A tyrosine on a strand of ribosomal protein bL25 from Francisella tularensis lay at the heart of this site, with a nanobody's CDR2 gathered around it. Nonpolar strand residues, a glutamate-bearing loop and an arginine-rich helix also lined the surface. All structures here were computed, and every gain, loss or lack of change in binding is an estimate, not a measurement.

Target: MANFVLKAEKREDLGTGASRRLRRAGKIPAVIYGGEKEAVSVLLDHDKVLHSTEDKEFFSSEITLDIDGKQEKVIIKALQRHPYKVKLIHADFMRV

Starting nanobody: QVQLQESGGGLVQPGGSLRLSCAASGFTYSLLIMSWVRQAPGEGREWVSYIVVLEDKPYYARSVKGRFTIARDNVKNTLYLLMDSLKSDDTAVYYCARETVDYDTGDPRKHWGQGTQVTVSS

Numbering runs sequentially along each chain, without an antibody scheme. Initially, binder Tyr50, Val52, Glu55 and Tyr59 surrounded target Tyr33, while CDR3 reached target Arg11 and Arg24.

## Round 1: CDR2 and CDR3

E55V+D107Y+P108I was predicted to impair binding. Binder Glu55 had hydrogen-bonded to target Tyr33 and paired with Lys77; valine kept only the packing against Tyr33. Tyr107 exchanged the aspartate's salt bridge to target Arg24 for contacts with Ser19 and Arg23. Ile108 retained the proline's contact with target Pro29 but left Arg11 and Arg24. Lost charge pairing may explain the setback.

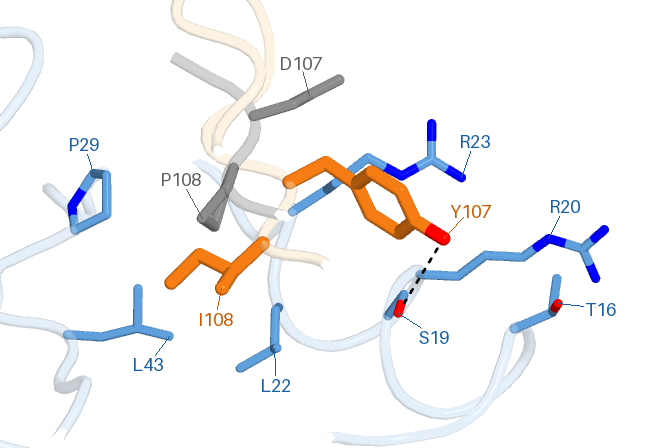
P108I and D107Y near target Ser19, Arg23 and Pro29, with old side chains gray, new ones orange and target residues blue. Dashes in these pictures mark polar contacts in a single prediction; the description keeps to bonds found in a majority of the models.

## Round 2: Two acidic residues

E55V+D107Y also weakened predicted binding, so the previous loss did not require P108I. Binder Tyr107 hydrogen-bonded to target Thr16, Ser19 and Arg20, while Val55 only grazed Tyr33. The new bonds apparently could not repay the lost salt bridges to target Lys77, Arg24 and, indirectly, Arg11.

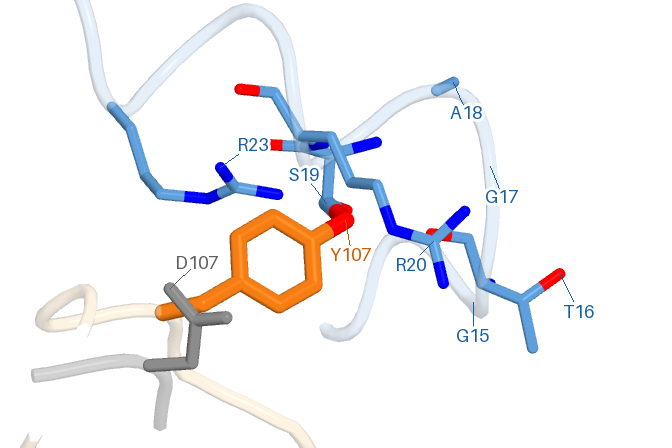
D107Y beside target Thr16, Ser19, Arg20 and Arg23.

## Round 3: Proline in CDR2

V52P+E55V was predicted to impair binding severely. Both original residues had rested against target Tyr33, but the mutant could not be placed reliably on the target. No dependable contacts remained to apportion the damage between the mutations.

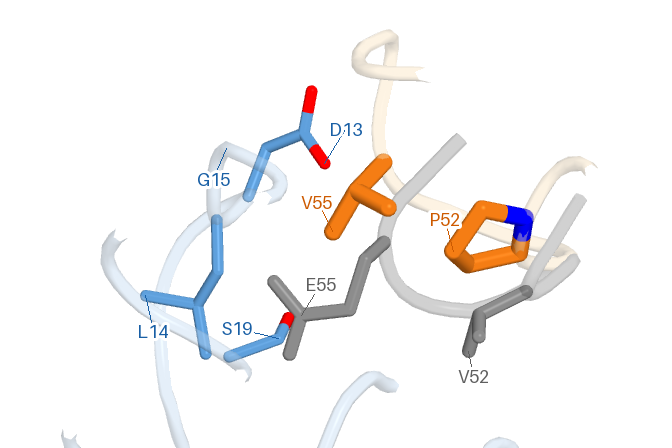
E55V and V52P, with the old binder laid onto the new pose, near target Asp13, Leu14 and Ser19.

## Round 4: A longer acid

D107E+K110N left predicted binding about the same. Binder Glu107 lay against target Arg21 instead of pairing with Arg24. Asn110 made a backbone hydrogen bond to target Asp13, which the lysine had scarcely reached. Gains and losses seemed to cancel, and neither mutation was kept.

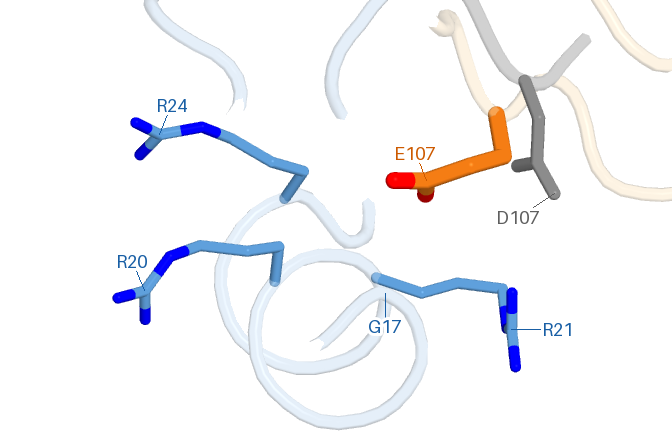
D107E among target Arg20, Arg21 and Arg24.

## Round 5: Positions 50 and 110

A large loss of binding was predicted for Y50K+K110V. Binder Tyr50 had fitted against target Tyr33, Glu38 and Ala39 and hydrogen-bonded to the backbone of Gly34 and Lys37. The mutant had no trustworthy bound arrangement. Since Lys110 had been peripheral, replacing the broad tyrosine ring with a flexible, charged chain was the likelier cause, though it was not tested alone.

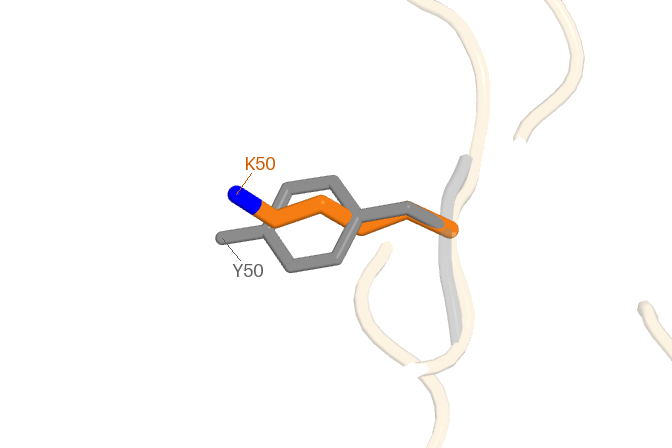
Y50K, with the old binder laid onto the new pose and no target residue close enough to draw.

## Round 6: Conservative exchanges

With L54I+D107E, predicted binding was essentially unchanged. Binder Ile54 sat more closely against target Ala78 and Asp92 than leucine had, and Glu107 paired with Arg21 as well as Arg24. Salt bridges to target Glu36 and Arg11 disappeared, perhaps offsetting these gains. The starting nanobody remained the best design so far.

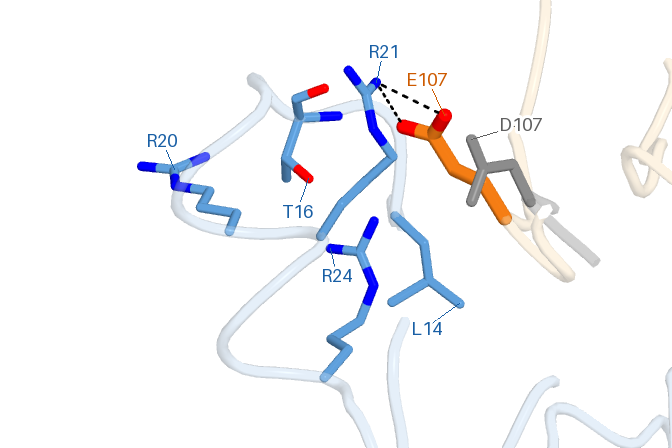
D107E with target Arg20, Arg21 and Arg24.

## Round 7: Nonpolar side chains

E55V+V101F+P108I was predicted to improve binding and became the best design so far. The nanobody shifted on the target. Binder residue 101 moved from target His90 to Pro29 and Leu43, while Ile108 settled along Ser41, Val42 and Leu43, away from the arginines that proline had touched. Val55 met target Asp92, giving up the glutamate's bonds to Tyr33 and Lys77.

Covering the nonpolar strand surface plausibly outweighed those losses. E55V and P108I had also appeared in round 1, so their value seemed to depend on their companions.

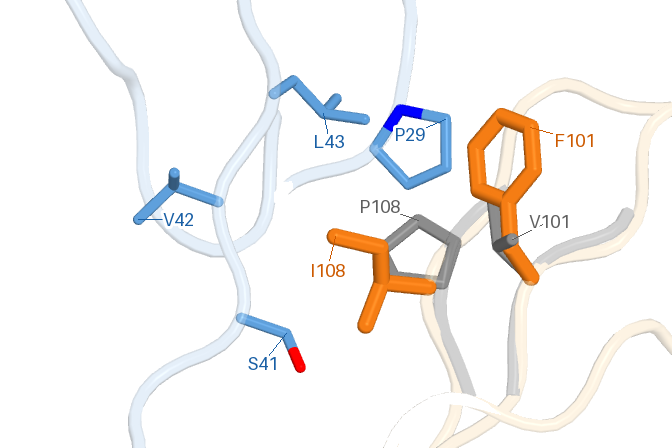
P108I and V101F, with the old binder laid onto the new pose, beside target Pro29, Ser41, Val42 and Leu43.

## Round 8: All three CDRs

L32S+Y50L+T105Y sharply impaired predicted binding, leaving the nanobody's placement uncertain. Binder Leu32 had covered target Pro29 and His90, whereas Thr105 had no stable partner. Serine offered less nonpolar surface, and leucine lacked the hydroxyl of Tyr50. Suspicion again fell on position 50, although any of the mutations could have contributed.

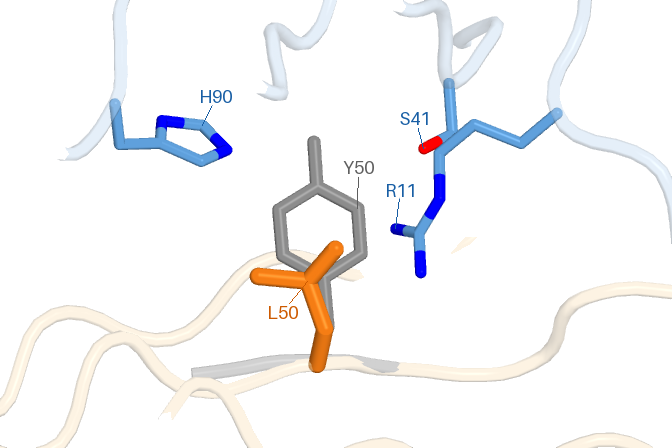
Y50L, with the old binder laid onto the new pose, and target Arg11, Ser41 and His90.

## Round 9: Shorter CDR3 side chains

E99D+F101V made little difference to predicted binding and was set aside. Binder Asp99 preserved the hydrogen bond to target Ser41, and Val101 kept Pro29 while releasing Leu43. The phenylalanine ring therefore seemed dispensable in this setting.

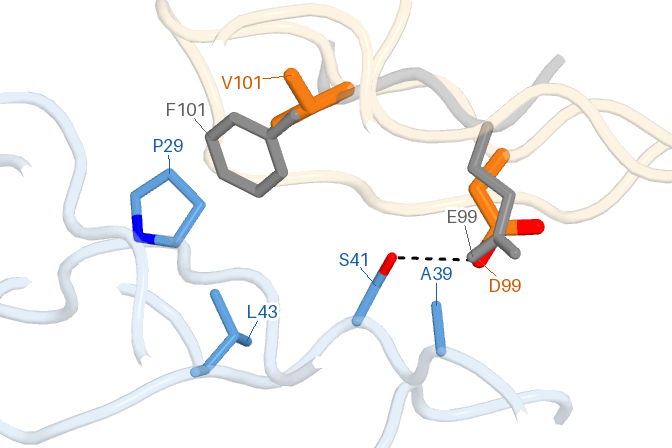
F101V and E99D near target Pro29, Ser41 and Leu43.

## Round 10: Proline and tyrosine revisited

V52P+D107Y was predicted to improve binding slightly, and both mutations were carried forward. Binder Pro52 kept the valine's contact with target Tyr33 but lost Val31. Tyr107 lay against target Leu14, as the aspartate had. These contacts did not explain the gain. However, Asp107 had already lost its salt bridge to target Arg24, which may have made it cheaper to replace than in rounds 1 and 2.

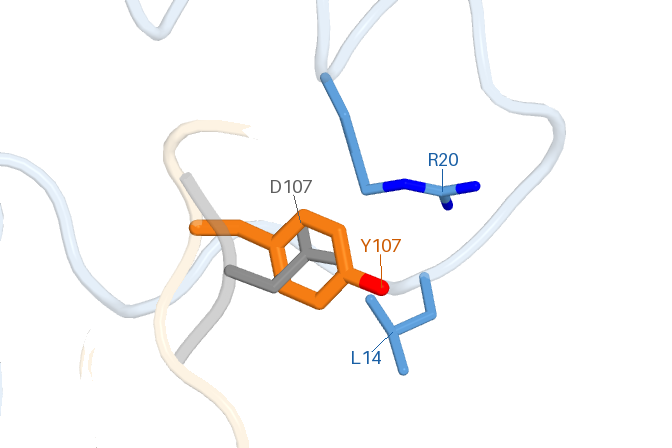
D107Y beside target Leu14 and Arg20.

## Round 11: Valines and a threonine

Predicted binding fell steeply with L31V+V55T+F101V. Binder Val55 had by now returned to target Tyr33, but the more polar threonine only brushed it. Val101 lost target Leu43, and Val31 lost a marginal contact with His90. Binder Leu54 also withdrew from target Gln80 and Asp92. Because F101V had been tolerated earlier, a loosened CDR2 was a plausible but unproven cause.

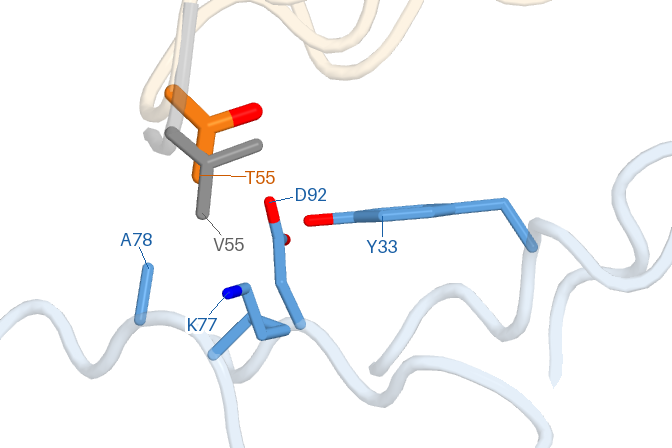
V55T among target Tyr33, Lys77, Ala78 and Asp92.

## Round 12: Two aspartates

S30D+E99D brought a slight predicted improvement in binding and became the best design so far. Binder Asp99 retained the hydrogen bond to target Ser41 and now packed against it too, suggesting a snugger fit for the shorter acid. Residue 30 had no lasting target contact before or after. Neither mutation's share was isolated.

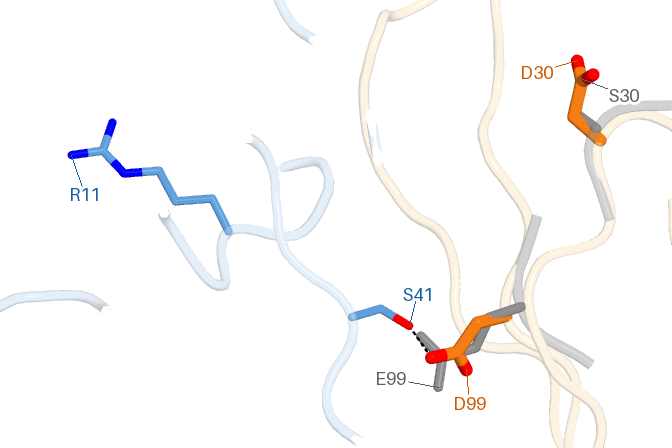
E99D and S30D, with target Arg11 and Ser41.

## Round 13: Isoleucines in CDR2

V55I+Y59I was predicted to leave binding much as it was, and was not adopted. Binder Ile55 rested on target Lys77, which valine had only skimmed. Ile59 kept the tyrosine's contact with target Tyr33 but lost Gly34, suggesting that an aliphatic group could serve here.

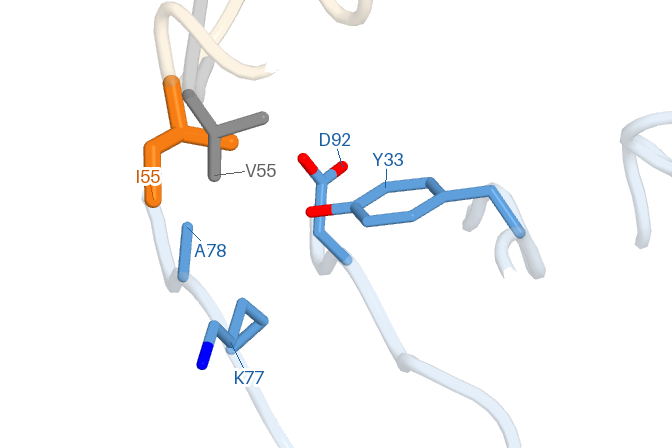
V55I near target Tyr33, Lys77, Ala78 and Asp92.

## Round 14: Less bulk

L31G+F101A+Y107V had no appreciable effect on predicted binding and was not kept. Binder Ala101 still touched target Pro29, though not Leu43, and residue 107 moved from target Glu12 and Asp13 to Arg24. Position 31 stayed at the fringe of target His90. New contacts from binder Tyr103 to target His82 and Lys87 may have compensated for the lost bulk.

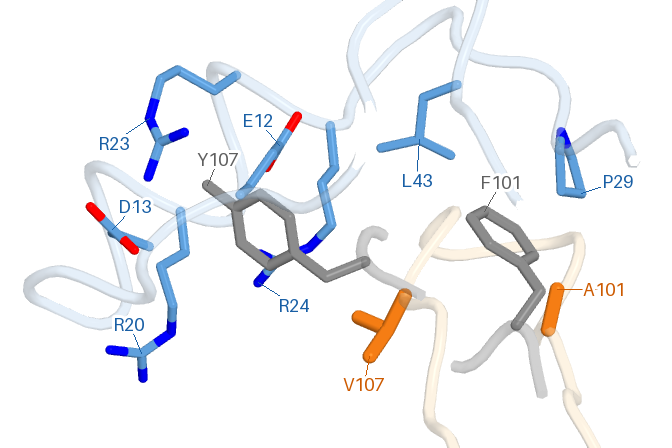
Y107V and F101A with target Glu12, Asp13, Arg24, Pro29 and Leu43.

## The design and its lessons

The overall best design came from round 12 and carried S30D+V52P+E55V+E99D+V101F+D107Y+P108I. It was predicted to bind far better than the starting nanobody, with a confidently modelled interface.

Final nanobody: QVQLQESGGGLVQPGGSLRLSCAASGFTYDLLIMSWVRQAPGEGREWVSYIPVLVDKPYYARSVKGRFTIARDNVKNTLYLLMDSLKSDDTAVYYCARDTFDYDTGYIRKHWGQGTQVTVSS

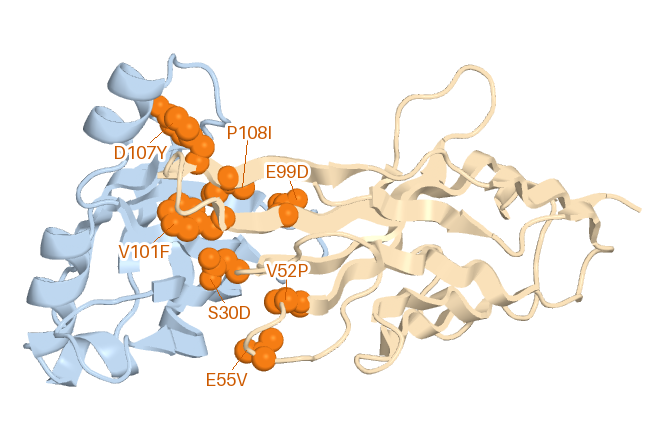
The whole final complex, with the target pale blue, the binder pale orange and side chains that differ from the start as orange spheres.

The predictions favored keeping tyrosine at binder position 50, where it both packed against target Tyr33 and hydrogen-bonded to the adjoining loop. Binder Trp47 and Arg62 held that loop through packing and a salt bridge to target Glu36, while Leu54 covered target Ala78, Gln80, His90 and Asp92. Positions 52 and 59 supplied further packing on target Tyr33, with no evident need for a ring at 59.

On the neighboring strand surface, the predictions favored nonpolar side chains at binder positions 32, 33, 101 and 108 over target Pro29, Val31 and Leu43, with an acid at 99 hydrogen-bonding to Ser41. Positions 101 and 107 tolerated several sizes. The changes to avoid, each seen only in combination, were replacing Tyr50, putting small polar residues at 32 or 55, and removing the original salt bridges without adding nonpolar coverage of the strands.